The starting design is a nanobody modelled against a winged helix family transcriptional regulator from Streptomycetaceae.

Starting nanobody: QVQLVETGGGLVQPGGSLRLSCAASGFTFSSAHMGWARQVPGKGLEWVSRIWSGGYIDYQDSVKGRFTISRDNAKSTVYLQMNSLKPEDTAVYYCAKLEVSGDDIDALWGQGTQVTVSS

Target: MPVRYPRAIALRTLCPQPPAAPRAGGGLTVDRDLRTASVDGRPLKLTYLEFELLAHLAAHPRQVHSRRQLMVQVWRQPAVGDIRTVDVHIARLRRKLGPAYRAAIATVRQVGYLYDPARVS

Predicted structure:
Amino acid sequence: MPVRYPRAIALRTLCPQPPAAPRAGGGLTVDRDLRTASVDGRPLKLTYLEFELLAHLAAHPRQVHSRRQLMVQVWRQPAVGDIRTVDVHIARLRRKLGPAYRAAIATVRQVGYLYDPARVS
Amino acid sequence: QVQLVETGGGLVQPGGSLRLSCAASGFTFSSAHMGWARQVPGKGLEWVSRIWSGGYIDYQDSVKGRFTISRDNAKSTVYLQMNSLKPEDTAVYYCAKLEVSGDDIDALWGQGTQVTVSS
């Protein structure tokens, strides 16, 4: 069933964002075989679910995942009840990625989360 | 108030082409970041292409080389030229005006236009 997002008149933050630069080699890497992730060569210490969440998002760049979708796809649980665990894990991932790379995990307000390679560096 | 009106959707056979247009009003278009997203049936929303006010462009990997985004600031219009269409491109396509603040993308959406690629 298609989802139609409502048109909204929102108060715009007039923020002259420089374009998110494309990454030129390296930076954030995720290795699903070794179950490792690093930023600029520095290994990240991720729990099992933190790694699974990052790896899933990075495998589907620019795709926006709802919290319900992430519960099913990453937690392997029905998307009922308390889906706030998704938000908690996103916050933990962002903290561990650090200020230079946290923007790779973007929030589309009222929709969900994505890995956005255009937003790093 | 911000308005985004998409046109150009429709039914097309695989290998065909469509050109989507998004007429914008209610804001300074030349300084805005604009984009196209699509809602794929059974999946979620994904960015197809974005064109930033400074001219930087990105594309979803699956459309690179087939789709071209452009803007005409004099007409306050953003376009998506879609060539070599495949059934997996079937979706509702939304024009979006983008604001990026911290970790958030705050998008204003148009009404959407259906693109169906089917033989």

All structures and binding changes here are computational predictions, not observations. Numbering runs sequentially along each chain, without an antibody scheme.

The nanobody's CDR3 lies along a target strand: D103 and I105 form backbone hydrogen bonds with target T107, while D103 and D104 pair with target arginines. Framework L45 and W47 bond backbone to backbone with target V64 and R62, respectively. Binder D58 and D61 form salt bridges with that same R62, which sits in a loop. Each variant is made from, and compared with, the baseline, the best design so far.

Problem: In CDR1, H33 grazes target Q17, and in CDR2, D58 pairs with target R62. In CDR3, E99 has no steady contact and V100 brushes target C15 and R119. What do H33F, D58E, E99G and V100F do together?

Solution: The variant comes out far behind in the prediction and has no reliable pose. A disturbed salt bridge is one possibility, but no single mutation can be blamed.

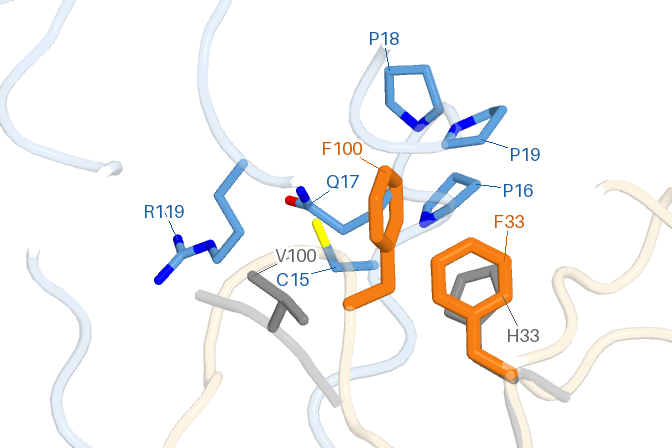
V100F and H33F are overlaid on the baseline pose near target C15, Q17 and R119, with old side chains gray, new ones orange and target residues blue. Each close-up shows one of several predicted models, with close polar atoms joined by dashes; the text follows the consensus of the predictions, so the two can differ.

Problem: M34 in CDR1 lacks a steady contact, Y56 in CDR2 rests on target P22, V100 brushes target C15 and R119, and I105 packs against target A106 and V108. How does M34E with Y56F, V100L and I105A fare?

Solution: It falls far behind in the prediction and cannot be placed confidently. Alanine may give up packing on the strand, or a charge at the usually buried position 34 may upset the nanobody's fold.

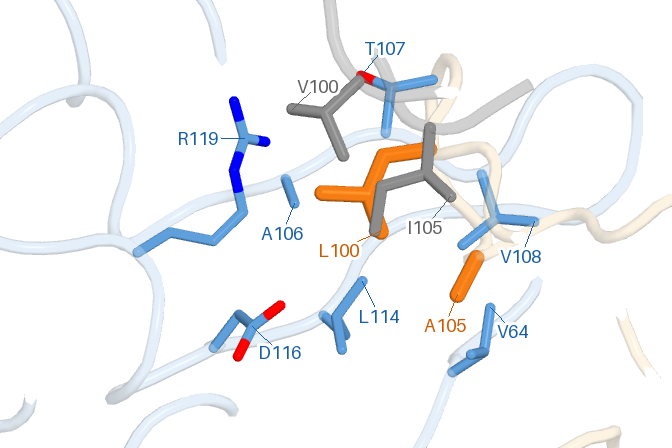
I105A and V100L are overlaid near target A106, V108 and R119.

Problem: Y56 meets target P22, the Y59 backbone bonds to target R62, I105 covers target A106 and V108, and D106 leans on target R109. What follows from Y56K, Y59F, I105R and D106E?

Solution: The prediction puts this variant far behind, without a dependable pose. Arginine plausibly suits the nonpolar patch under position 105 poorly, though its effect is not isolated.

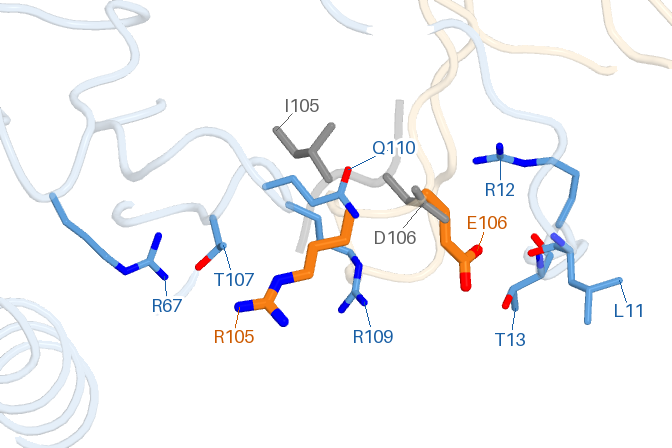
I105R and D106E are overlaid near target T107, R109 and Q110.

Problem: R50 in CDR2 forms a salt bridge with target D116 but lies near the like-charged target R62. What does R50W do?

Solution: It comes out far behind in the prediction, with no convincing placement. The salt bridge probably outweighs the repulsion, or tryptophan may simply be too bulky here.

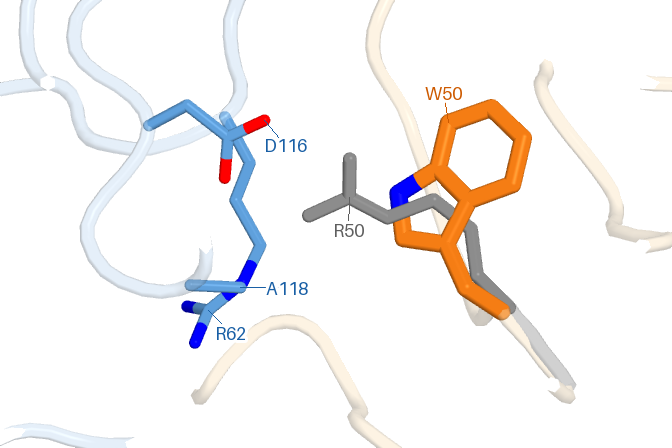
R50W is overlaid beside target R62, D116 and A118.

Problem: W52 in CDR2 makes no steady target contact. How does W52R compare?

Solution: W52R comes out ahead in the prediction and becomes the baseline. The pose shifts, R52 grazes target A118, and framework Q60 gains packing against target R62. The benefit may come from this repositioning, since the arginine's own contact explains little.

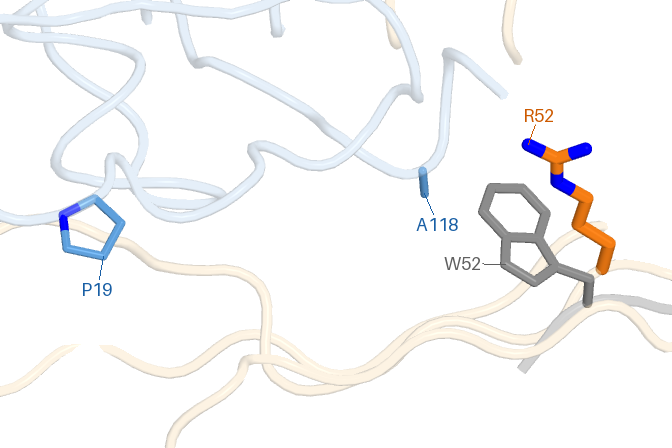
W52R is shown with target P19 and A118.

Problem: D58 forms a salt bridge with target R62. What is the effect of D58G?

Solution: The variant drops far behind in the prediction, and its pose is uncertain. Glycine removes the carboxylate that pairs with the arginine and may also loosen the backbone.

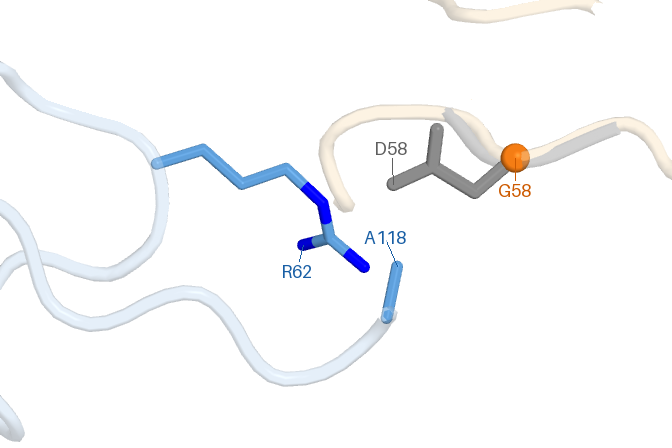
D58G is overlaid beside target R62 and A118.

Problem: D58Y puts an aromatic ring in place of that same partner of target R62. Where does it land?

Solution: It too lands far behind in the prediction, with no trustworthy pose. Since both a tiny and a large neutral residue lose, the negative charge is probably what matters.

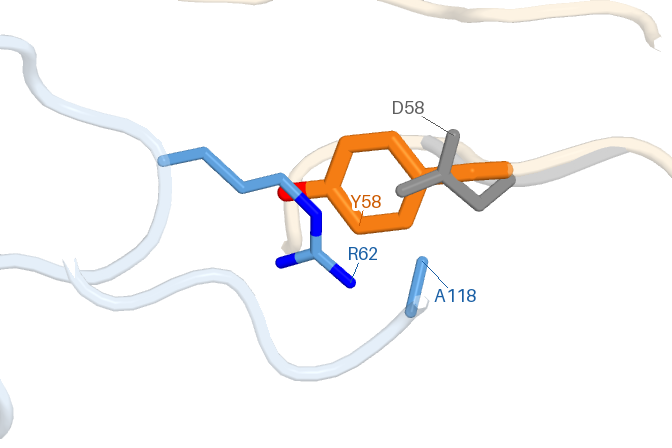
D58Y is overlaid beside target R62 and A118.

Problem: V100 makes only glancing contact with target R119. What happens with V100S?

Solution: Serine comes out far behind in the prediction, and no clear pose emerges. So faint a contact hardly explains this; valine's nonpolar bulk may help shape CDR3.

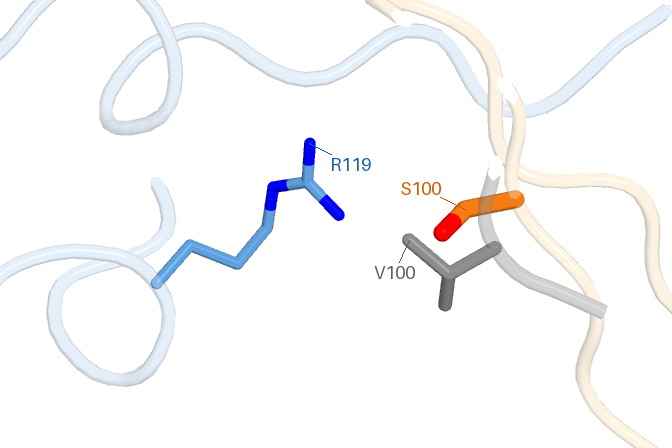
V100S is overlaid next to target R119.

Problem: In the current baseline, Y56 just reaches target A118. How does Y56W fare?

Solution: The prediction puts it ahead, and it joins W52R in the baseline. W56 packs against target A118, suggesting that the larger ring better covers this small, nonpolar helix residue.

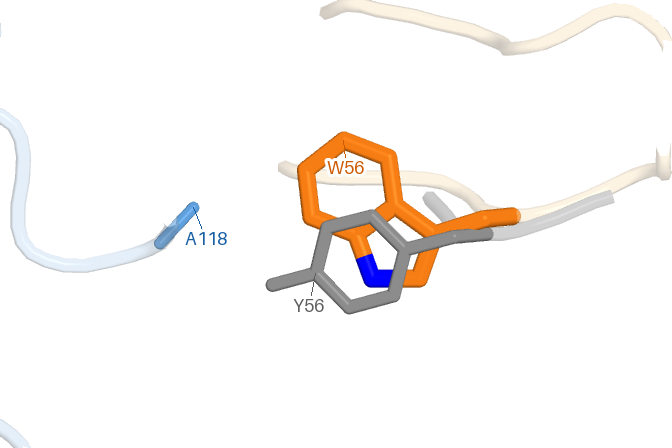
Y56W is shown with target A118.

Problem: D103 packs against target R94, forms salt bridges with target R94 and R102, and bonds to the backbone of target T107. What does D103E change?

Solution: It comes out ahead in the prediction and is carried forward. In a shifted pose, E103 loses the salt bridge to target R94, keeps the other contacts and adds packing on target A103. Binder D104 stops packing against target R109. The extra methylene seems to improve the fit against the helical surface while preserving the charge.

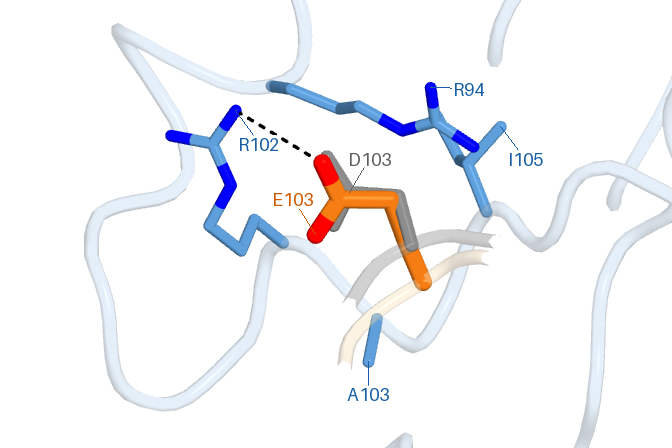
D103E is shown near target R94, R102 and A103, with the old binder laid onto the new pose.

Problem: G54 in CDR2 has no lasting contact with the target. What does G54D do?

Solution: It comes out about level in the prediction, so the baseline keeps glycine. D54 finds no steady partner either, which probably explains the indifference.

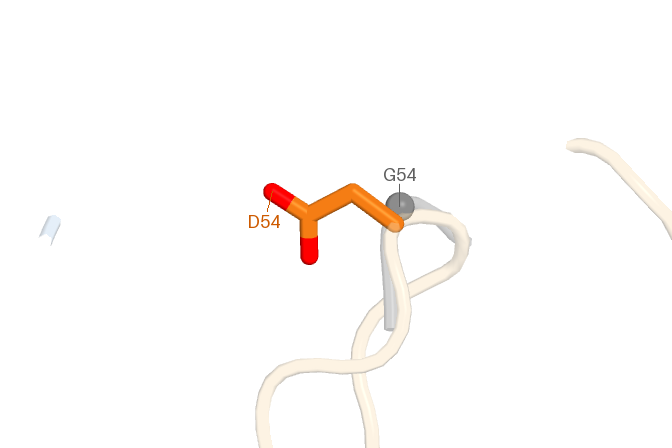
G54D is shown with no target residue close enough to draw.

Problem: W56 rests against target A118. How does W56F compare?

Solution: The variant ends up far behind in the prediction. F56 only skims target A118, and binder E103 trades packing on target A103 for target R102. In this setting, the smaller ring apparently lacks the reach.

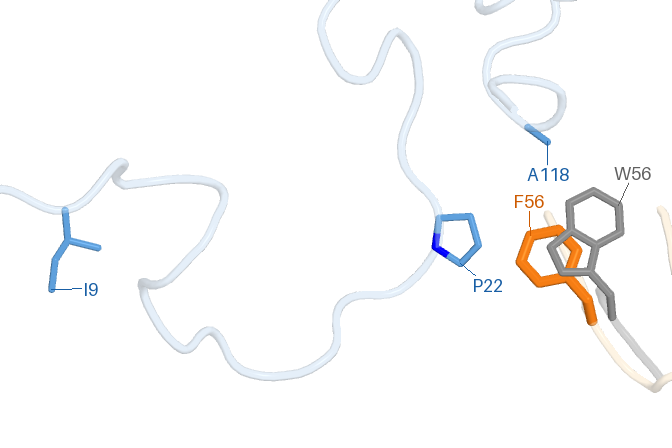
W56F is shown with target I9, P22 and A118.

Problem: E103 pairs with target R102 and packs against target R94 and A103. What follows from E103R?

Solution: Reversing the charge leaves the variant far behind in the prediction. The pose shifts, and R103 keeps the backbone bond to target T107 and the packing on target R94. However, the salt bridge is gone and a positive charge now sits beside that arginine, so electrostatics is the likely cause.

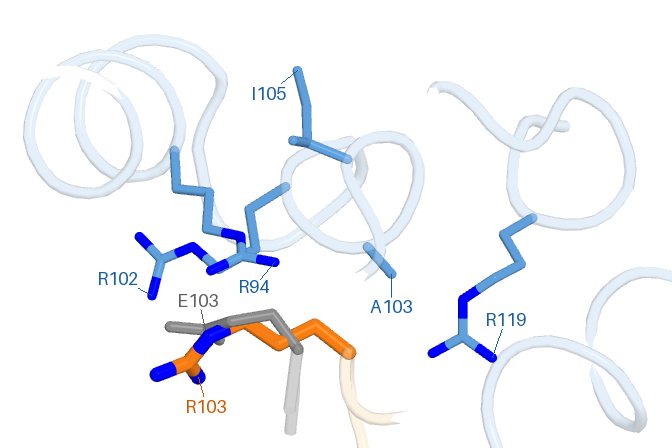
E103R is shown with target R94, R102 and A103.

Problem: D58 pairs with target R62, E103 with target R102, I105 covers target A106 and V108, and D106 touches target R109. How do D58E, E103D, I105A and D106Q fare together?

Solution: They come out far behind in the prediction, with no reliable placement. E103D undoes an earlier gain, while D58E and I105A have each appeared in another losing combination, but their shares cannot be separated.

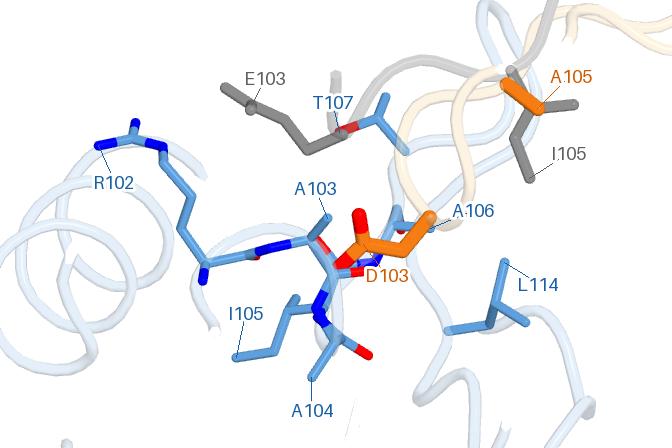
Binder E103D and I105A are overlaid near target R102, A106 and T107.

Problem: R52 now lies near the like-charged target R119. What is the effect of R52K?

Solution: The prediction is essentially unchanged, and arginine stays. K52 has no steady contact, suggesting that arginine's particular head group contributes little here.

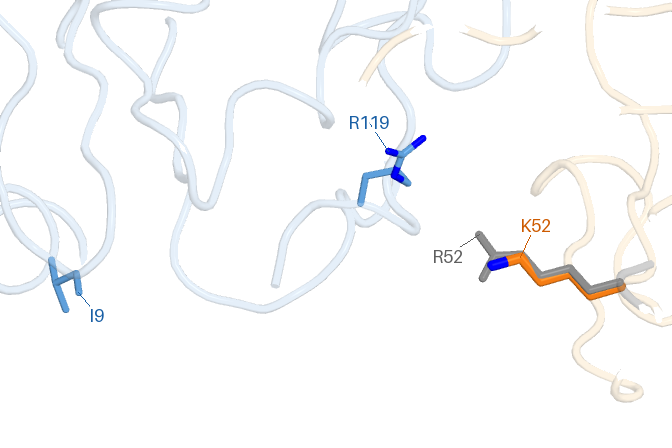
R52K is shown with target I9 and R119.

Problem: R52 sits near target R119, S53 has no steady contact, W56 packs against target A118, and V100 grazes target R119. What do R52W, S53T, W56F and V100Y do together?

Solution: This variant comes out ahead in the prediction and becomes the baseline. The pose shifts, and Y100 packs against target R119. W52 brushes target A118, F56 brushes target P18 and P19, and T53 has no steady partner. Binder W47, E103 and D104 gain packing on target V108, R102 and R109, respectively. Tyrosine lying against arginine is a plausible contributor, but no variant isolates it. W56F loses heavily alone and R52W reverses a gain, so context appears to matter.

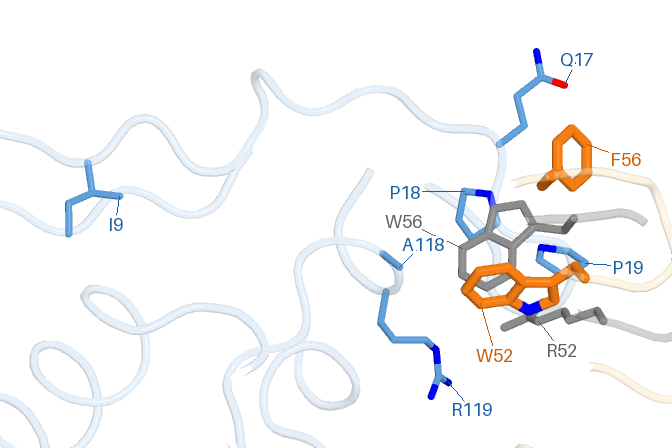
W56F and R52W are shown with target P18, P19, A118 and R119.

That last variant is the best overall and comes out far ahead of the start in the prediction, with a confidently modelled interface. It carries S53T, Y56F, V100Y and D103E, with position 52 back to tryptophan.

Final nanobody: QVQLVETGGGLVQPGGSLRLSCAASGFTFSSAHMGWARQVPGKGLEWVSRIWTGGFIDYQDSVKGRFTISRDNAKSTVYLQMNSLKPEDTAVYYCAKLEYSGEDIDALWGQGTQVTVSS

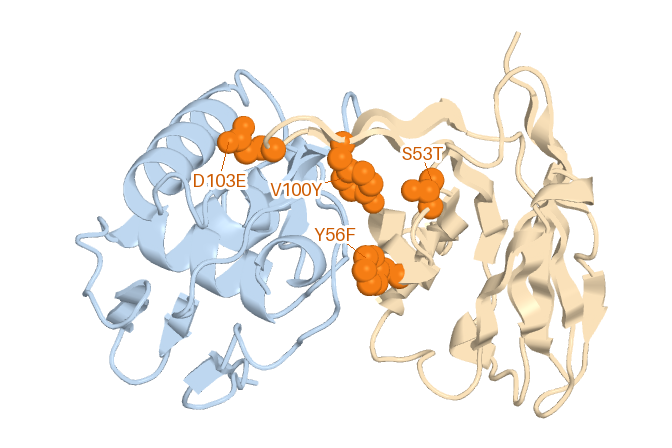
The final complex is shown with the target pale blue, the binder pale orange and side chains that differ from the start as orange spheres.

The predictions favor a binder that meets this arginine-rich surface with acids: D58 and D61 for target R62, glutamate at 103 for target R102, and D104 for target R109. Binder R50 supplies the opposite charge for target D116. Backbone bonds from L45, W47, E103 and I105 align the partners, and I105 appears to need its nonpolar bulk, although it changes only in combinations.

Position 100 does well with valine or, in the final combination, tyrosine. Position 56 favors tryptophan among single mutations, yet accepts phenylalanine alongside other changes. The predictions argue against removing the acid at 58, replacing R50 with tryptophan, shrinking 100 to serine, or putting a positive charge at 103.